# Mutations at the interface of a nanobody with a Kordia DUF1508 protein

An arginine on a strand of the target, the DUF1508 domain-containing protein from Kordia sp. SMS9, offers a binder both a charged side chain and a backbone to pair with. The binder examined here is a 122-residue nanobody. All structures and outcomes below are predictions from a structural model and have not been verified by experiment.

Target sequence: MDEFRFRLLDTSGTVILSSSKHYVSEALAFAALQNAVHHYLHTTNGIDIKESSNGKWYFNVVDGQHNIVARRIEYFETQVLCQAEIDRVRTILETN

Starting nanobody: DVQLVESGGGSVQAGGSLRLSCAASGRTSSILSVAWFRQAPGKEREFVVAIRWSDGSASYADSVKGRFTISVDNAKDTVYLQMNSLKPEDTAVYYCAAEVPLPRGGIFRDYWGLGTQVTVSS

Numbering is sequential along each chain and follows no antibody scheme. Initially, CDR3 residues G106, F108 and D110 form backbone hydrogen bonds with target R7, R5 and E3, respectively. Binder E99 forms a salt bridge with target R7, and binder I107 sits among target F6, A29, F30 and L33. Each round mutates the parent, the best nanobody so far, and is compared with it.

Round 1. Predicted binding with L102G, G106A and R109F worsens. In the parent, L102 rests against target F4 and E26, and R109 pairs with target E3. Losing that packing and charge may matter, but the variant cannot be placed reliably, so its contacts are unknown.

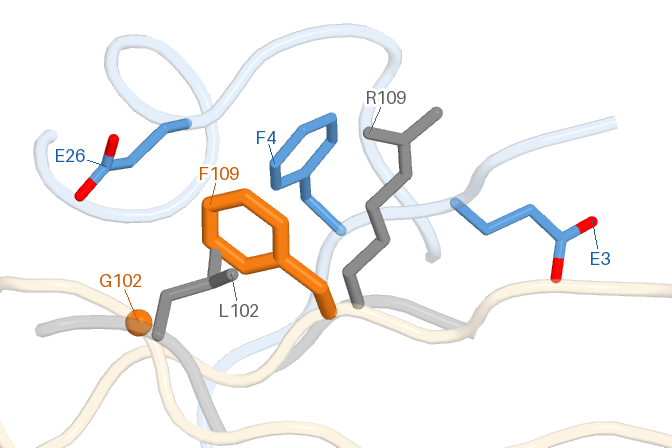
R109F and L102G are shown with old side chains in gray, new ones in orange, and target E3, F4 and E26 in blue. Here and below, any dashes link polar atoms that lie close in one sampled model; the text follows the consensus of the predictions, so the two can differ.

Round 2. For the G106T, I107L and R109F variant, the interface is predicted to bind worse. No dependable pose emerges. Threonine may constrain the backbone that pairs with target R7, while leucine reshapes a hydrophobic contact and phenylalanine cannot form the salt bridge to target E3.

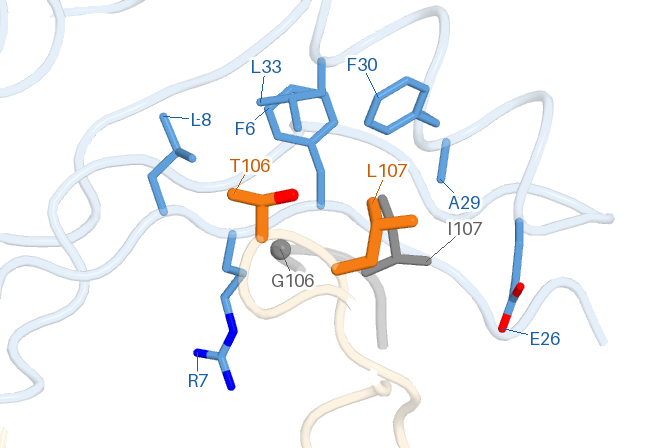
I107L and G106T are shown near target F6, R7, A29, F30 and L33.

Round 3. For modelled binding, R104H, F108D and D110H are detrimental. The parent's side chains pair with target E26, lie against target R7 and hydrogen-bond to target H22, respectively. With the variant's position uncertain, the contacts cannot identify a cause.

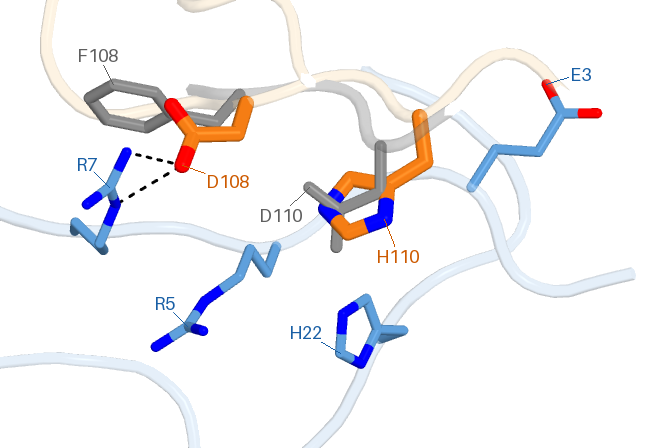
F108D and D110H are shown beside target E3, R5, R7 and H22.

Round 4. Computed binding with I107F, R109H and D110E worsens. Phenylalanine may be too bulky for the space I107 fills, and mostly neutral histidine is a poorer partner for target E3. Both ideas are tentative because the pose is unresolved.

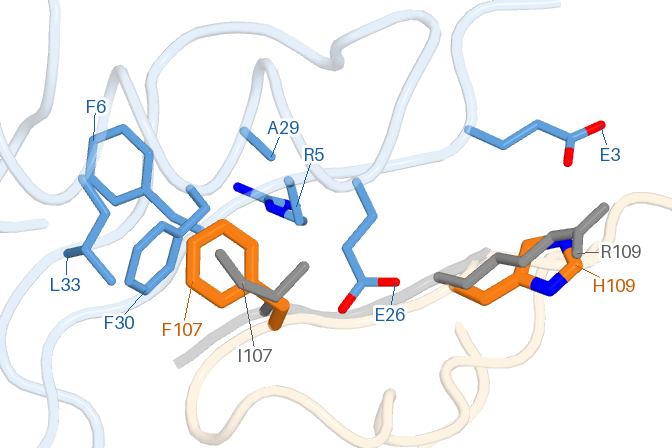
I107F and R109H are shown near target E3, F6 and F30, with the variant laid onto the parent's pose.

Round 5. The L32F and D110S variant is predicted to bind far better and becomes the parent. In CDR1, L32 has no stable contact, whereas F32 reaches target L9 and V15. S110 keeps the backbone bond to target E3 but loses the bond to target H22. Elsewhere, binder R52 bonds to the backbone of target G13, binder W112 meets target M1, and binder R109 stops packing against target E3. The added hydrophobic burial plausibly helps, although neither mutation is tested alone.

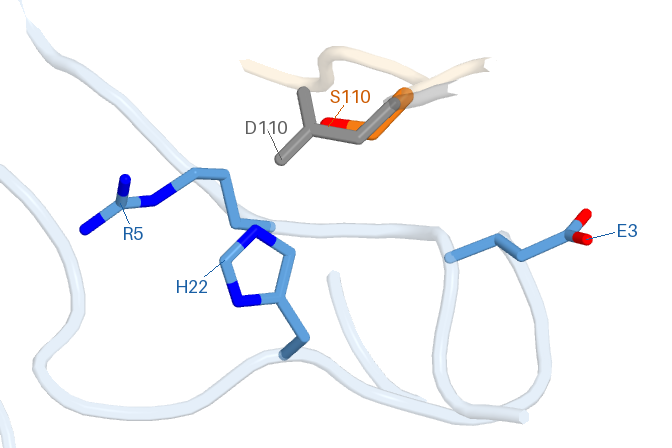
D110S is shown with target E3, R5 and H22.

Round 6. For predicted binding, I107V, F108E and R109L are detrimental. The shorter V107 loses target F6. E108 gains a salt bridge to target R7 but leaves target L9, and L109 trades the bridge to target E3 for packing on target D2. New contacts elsewhere, including a bridge from binder R45 to target E3, apparently do not compensate.

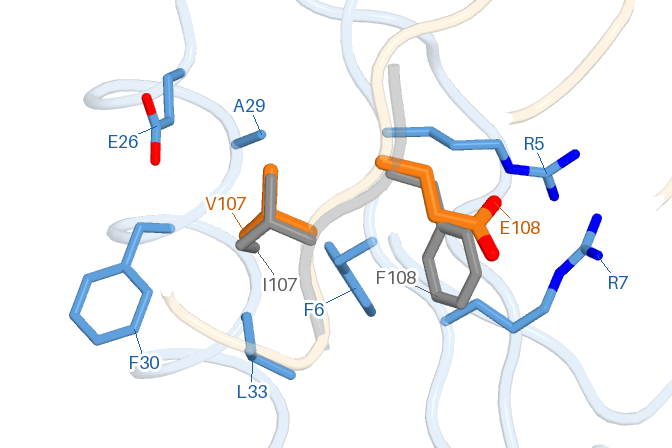
I107V and F108E are shown with target F6, R7, A29 and F30.

Round 7. Modelled binding with P101E, F108Y and S110N improves, and all three are carried forward. Y108 stays against target R7 but leaves target L9, N110 adds packing on target E3, and both keep their backbone bonds. Position 101 makes no lasting contact before or after. Binder F32 shifts from target L9 to R7, and binder W112 leaves target M1 to hydrogen-bond with target E3, which loses its bridge to binder R109. The gain may reflect this rearrangement as a whole.

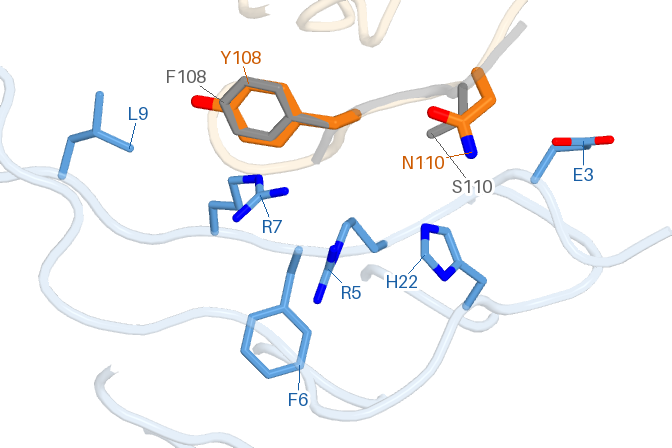
F108Y and S110N are shown along target E3, R5, R7 and L9.

Round 8. For the R52N, G106N and Y108R variant, the interface is expected to bind far worse. In CDR2, N52 loses the bond to target G13, while R108 brings a positive charge close to target R7. Binder F32 also loses target V15. Repulsion and lost contacts probably outweigh the new packing of N106 on target L8.

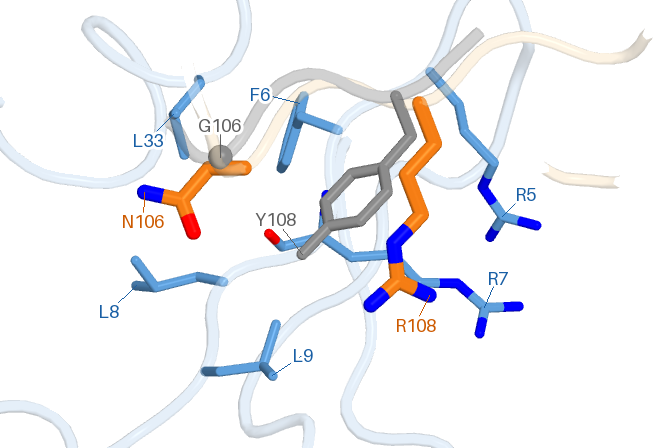
Y108R and G106N are shown near target R5, R7 and L8.

Round 9. For computed binding, L102Y, Y108R and N110K are strongly detrimental. The variant has no reliable placement. Arginine again replaces the ring that lies against target R7, so repulsion is plausible, but the changes facing target F4 and E3 may also contribute.

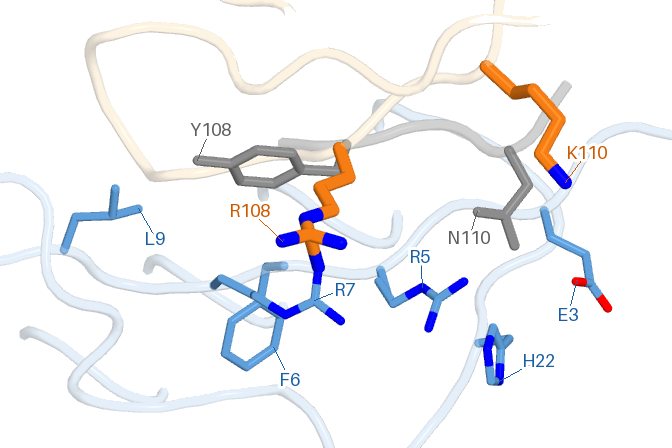
Y108R and N110K are shown near target E3, R5, R7 and H22.

Round 10. Predicted binding with G106P and I107Q worsens sharply. The pose is uncertain, but chemistry suggests why. Proline lacks the amide hydrogen used in strand pairing, at a position that bonds to target R7, and glutamine brings a polar group to the largely hydrophobic patch around target F6, A29 and F30.

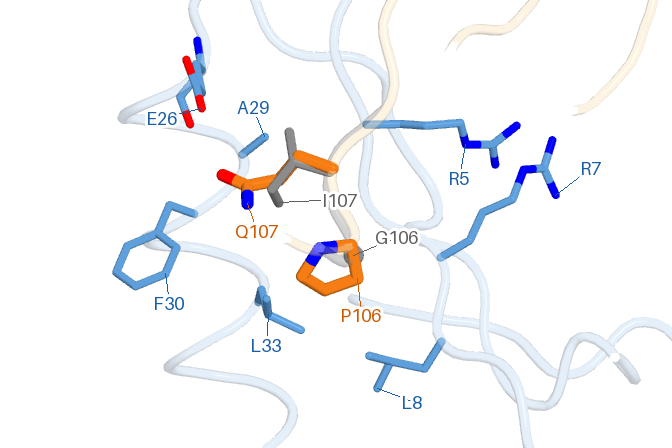
I107Q and G106P are shown with target R7, A29, F30 and L33.

Round 11. The L102S and R104G variant is predicted to bind about as well as the parent, which is retained. S102 loses target F4 and only grazes target E26, while G104 gives up the salt bridge to target E26 and packing on target F30. These contacts may contribute little, or added loop flexibility may offset their loss.

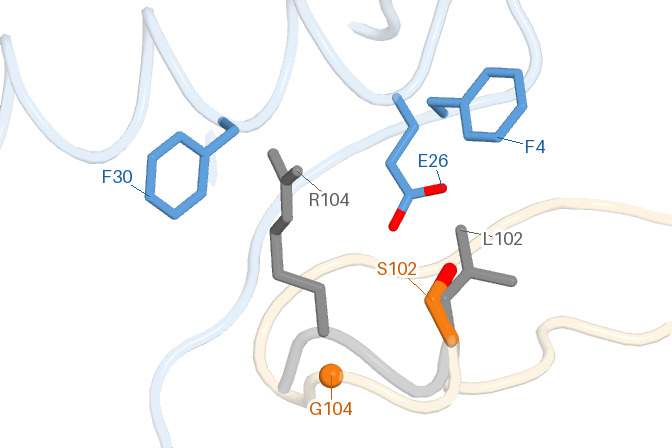
L102S and R104G are shown beside target F4, E26 and F30.

Round 12. For modelled binding, R52L and Y108I are strongly detrimental. Leucine cannot replace arginine's hydrogen bond to target G13. I108 keeps its backbone bond and lies against target R5 and R7, but binder E99 switches its salt bridge from target R7 to R5, and binder I107 loses target F6. Either mutation could be responsible.

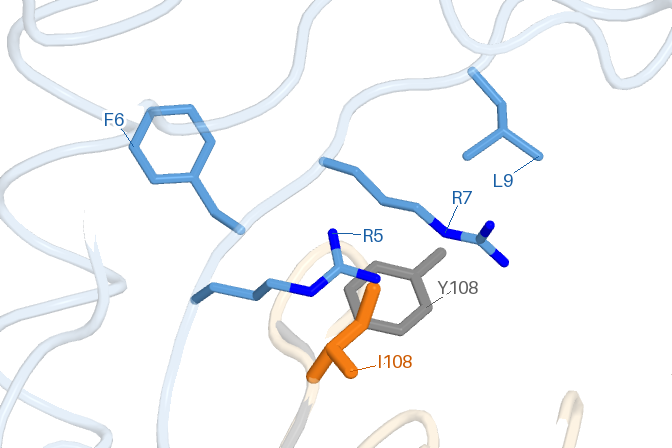
Y108I is shown with target R5, F6, R7 and L9.

Round 13. Computed binding with S57R, R104G and G106R improves, giving a new parent. R106 preserves the backbone bond to target R7 and adds packing on target L8 and L33, while binder E99 now also packs against target R7. Neither R57 in CDR2 nor G104 holds a steady contact. Since round 11 tolerates R104G, the long aliphatic stem of R106 is a plausible source of the gain, though its effect is not isolated.

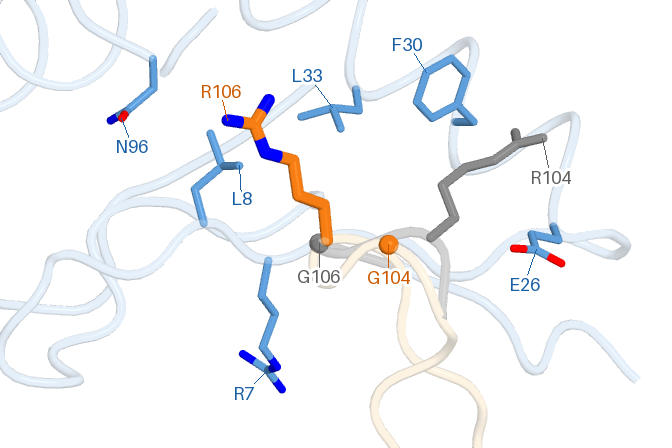
G106R and R104G are shown with target R7, L8, E26, F30 and L33.

Round 14. For the L102I, G105Y and R106Q variant, the interface is predicted to bind far worse. I102 retains target F4 and E26, Y105 gains target F30, and Q106 keeps target R7 and L8 but loses L33. These modest changes do not readily explain so large a decline; the loop may need glycine's flexibility at 105.

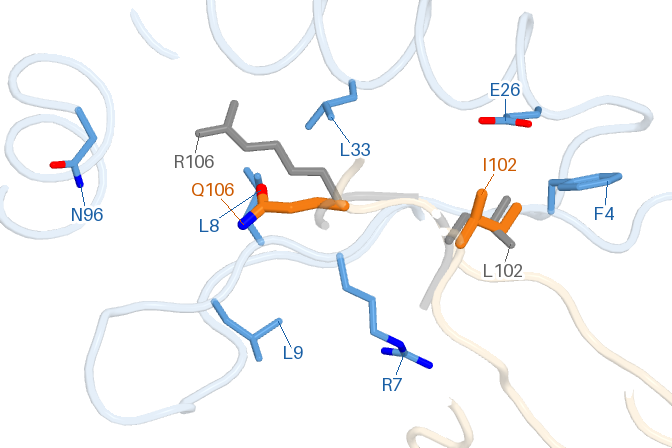
R106Q and L102I are shown near target F4, L8, E26 and L33.

Round 15. For predicted binding, F32Y, I107V and Y108F are strongly detrimental. Y32 loses target R7, V107 exchanges target F6 for F4, and F108 adds target L9. Binder R52 also loses its bond to target G13. As in round 6, valine misses target F6, suggesting that isoleucine's extra carbon is useful.

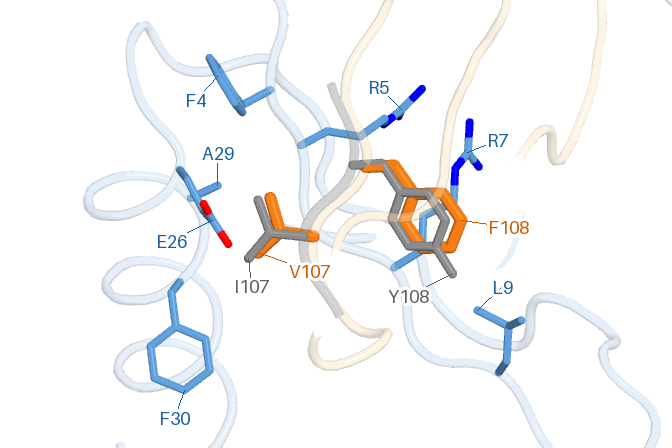
I107V and Y108F are shown with target F4, R7, L9 and F30.

Round 16. Modelled binding with F32Y, L102S and G105T worsens greatly. Y32 again keeps target V15 but loses R7. S102 and T105 only brush the target, and binder I107 picks up target F4. Because round 11 tolerates L102S, the added hydroxyl at 32 or the loss of glycine at 105 is the likelier cause.

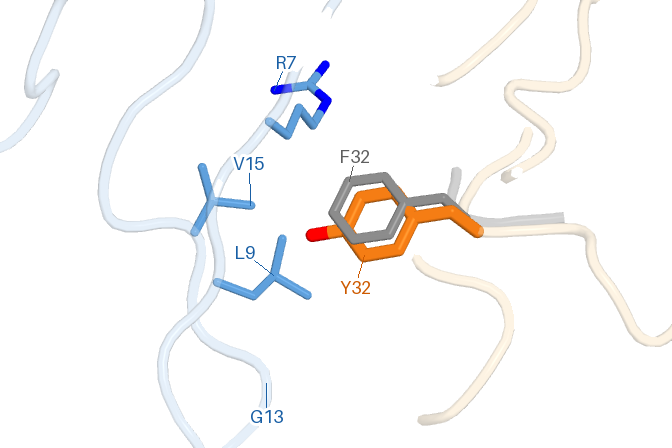
F32Y is shown beside target R7, L9, G13 and V15.

The best design is that of round 13, which is predicted to bind far better than the start. It carries L32F, S57R, P101E, R104G, G106R, F108Y and D110N.

Final nanobody: DVQLVESGGGSVQAGGSLRLSCAASGRTSSIFSVAWFRQAPGKEREFVVAIRWSDGRASYADSVKGRFTISVDNAKDTVYLQMNSLKPEDTAVYYCAAEVELPGGRIYRNYWGLGTQVTVSS

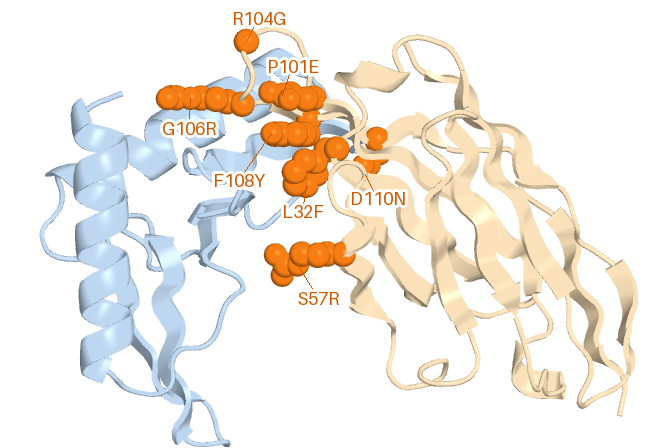
The final complex is shown with the target in pale blue, the binder in pale orange and side chains that differ from the start as orange spheres.

The predictions favor a CDR3 whose backbone pairs with target R7, R5 and E3 through positions 106, 108 and 110. Side-chain preferences are inferred from combined mutations. They point to a long residue such as arginine at 106 to reach target L8 and L33, isoleucine at 107 against target F6, A29 and F30, an aromatic ring at 108 against target R7, and a small, neutral polar residue at 110. Binder E99 supplies the countercharge for target R7. Outside CDR3, phenylalanine at 32 covers target R7 and V15, and arginine at 52 bonds to target G13. The salt bridge from position 104 appears dispensable.

The predictions disfavor variants with a charge at 108, proline at 106, tyrosine at 32, or replacements of binder R52, G105 or I107.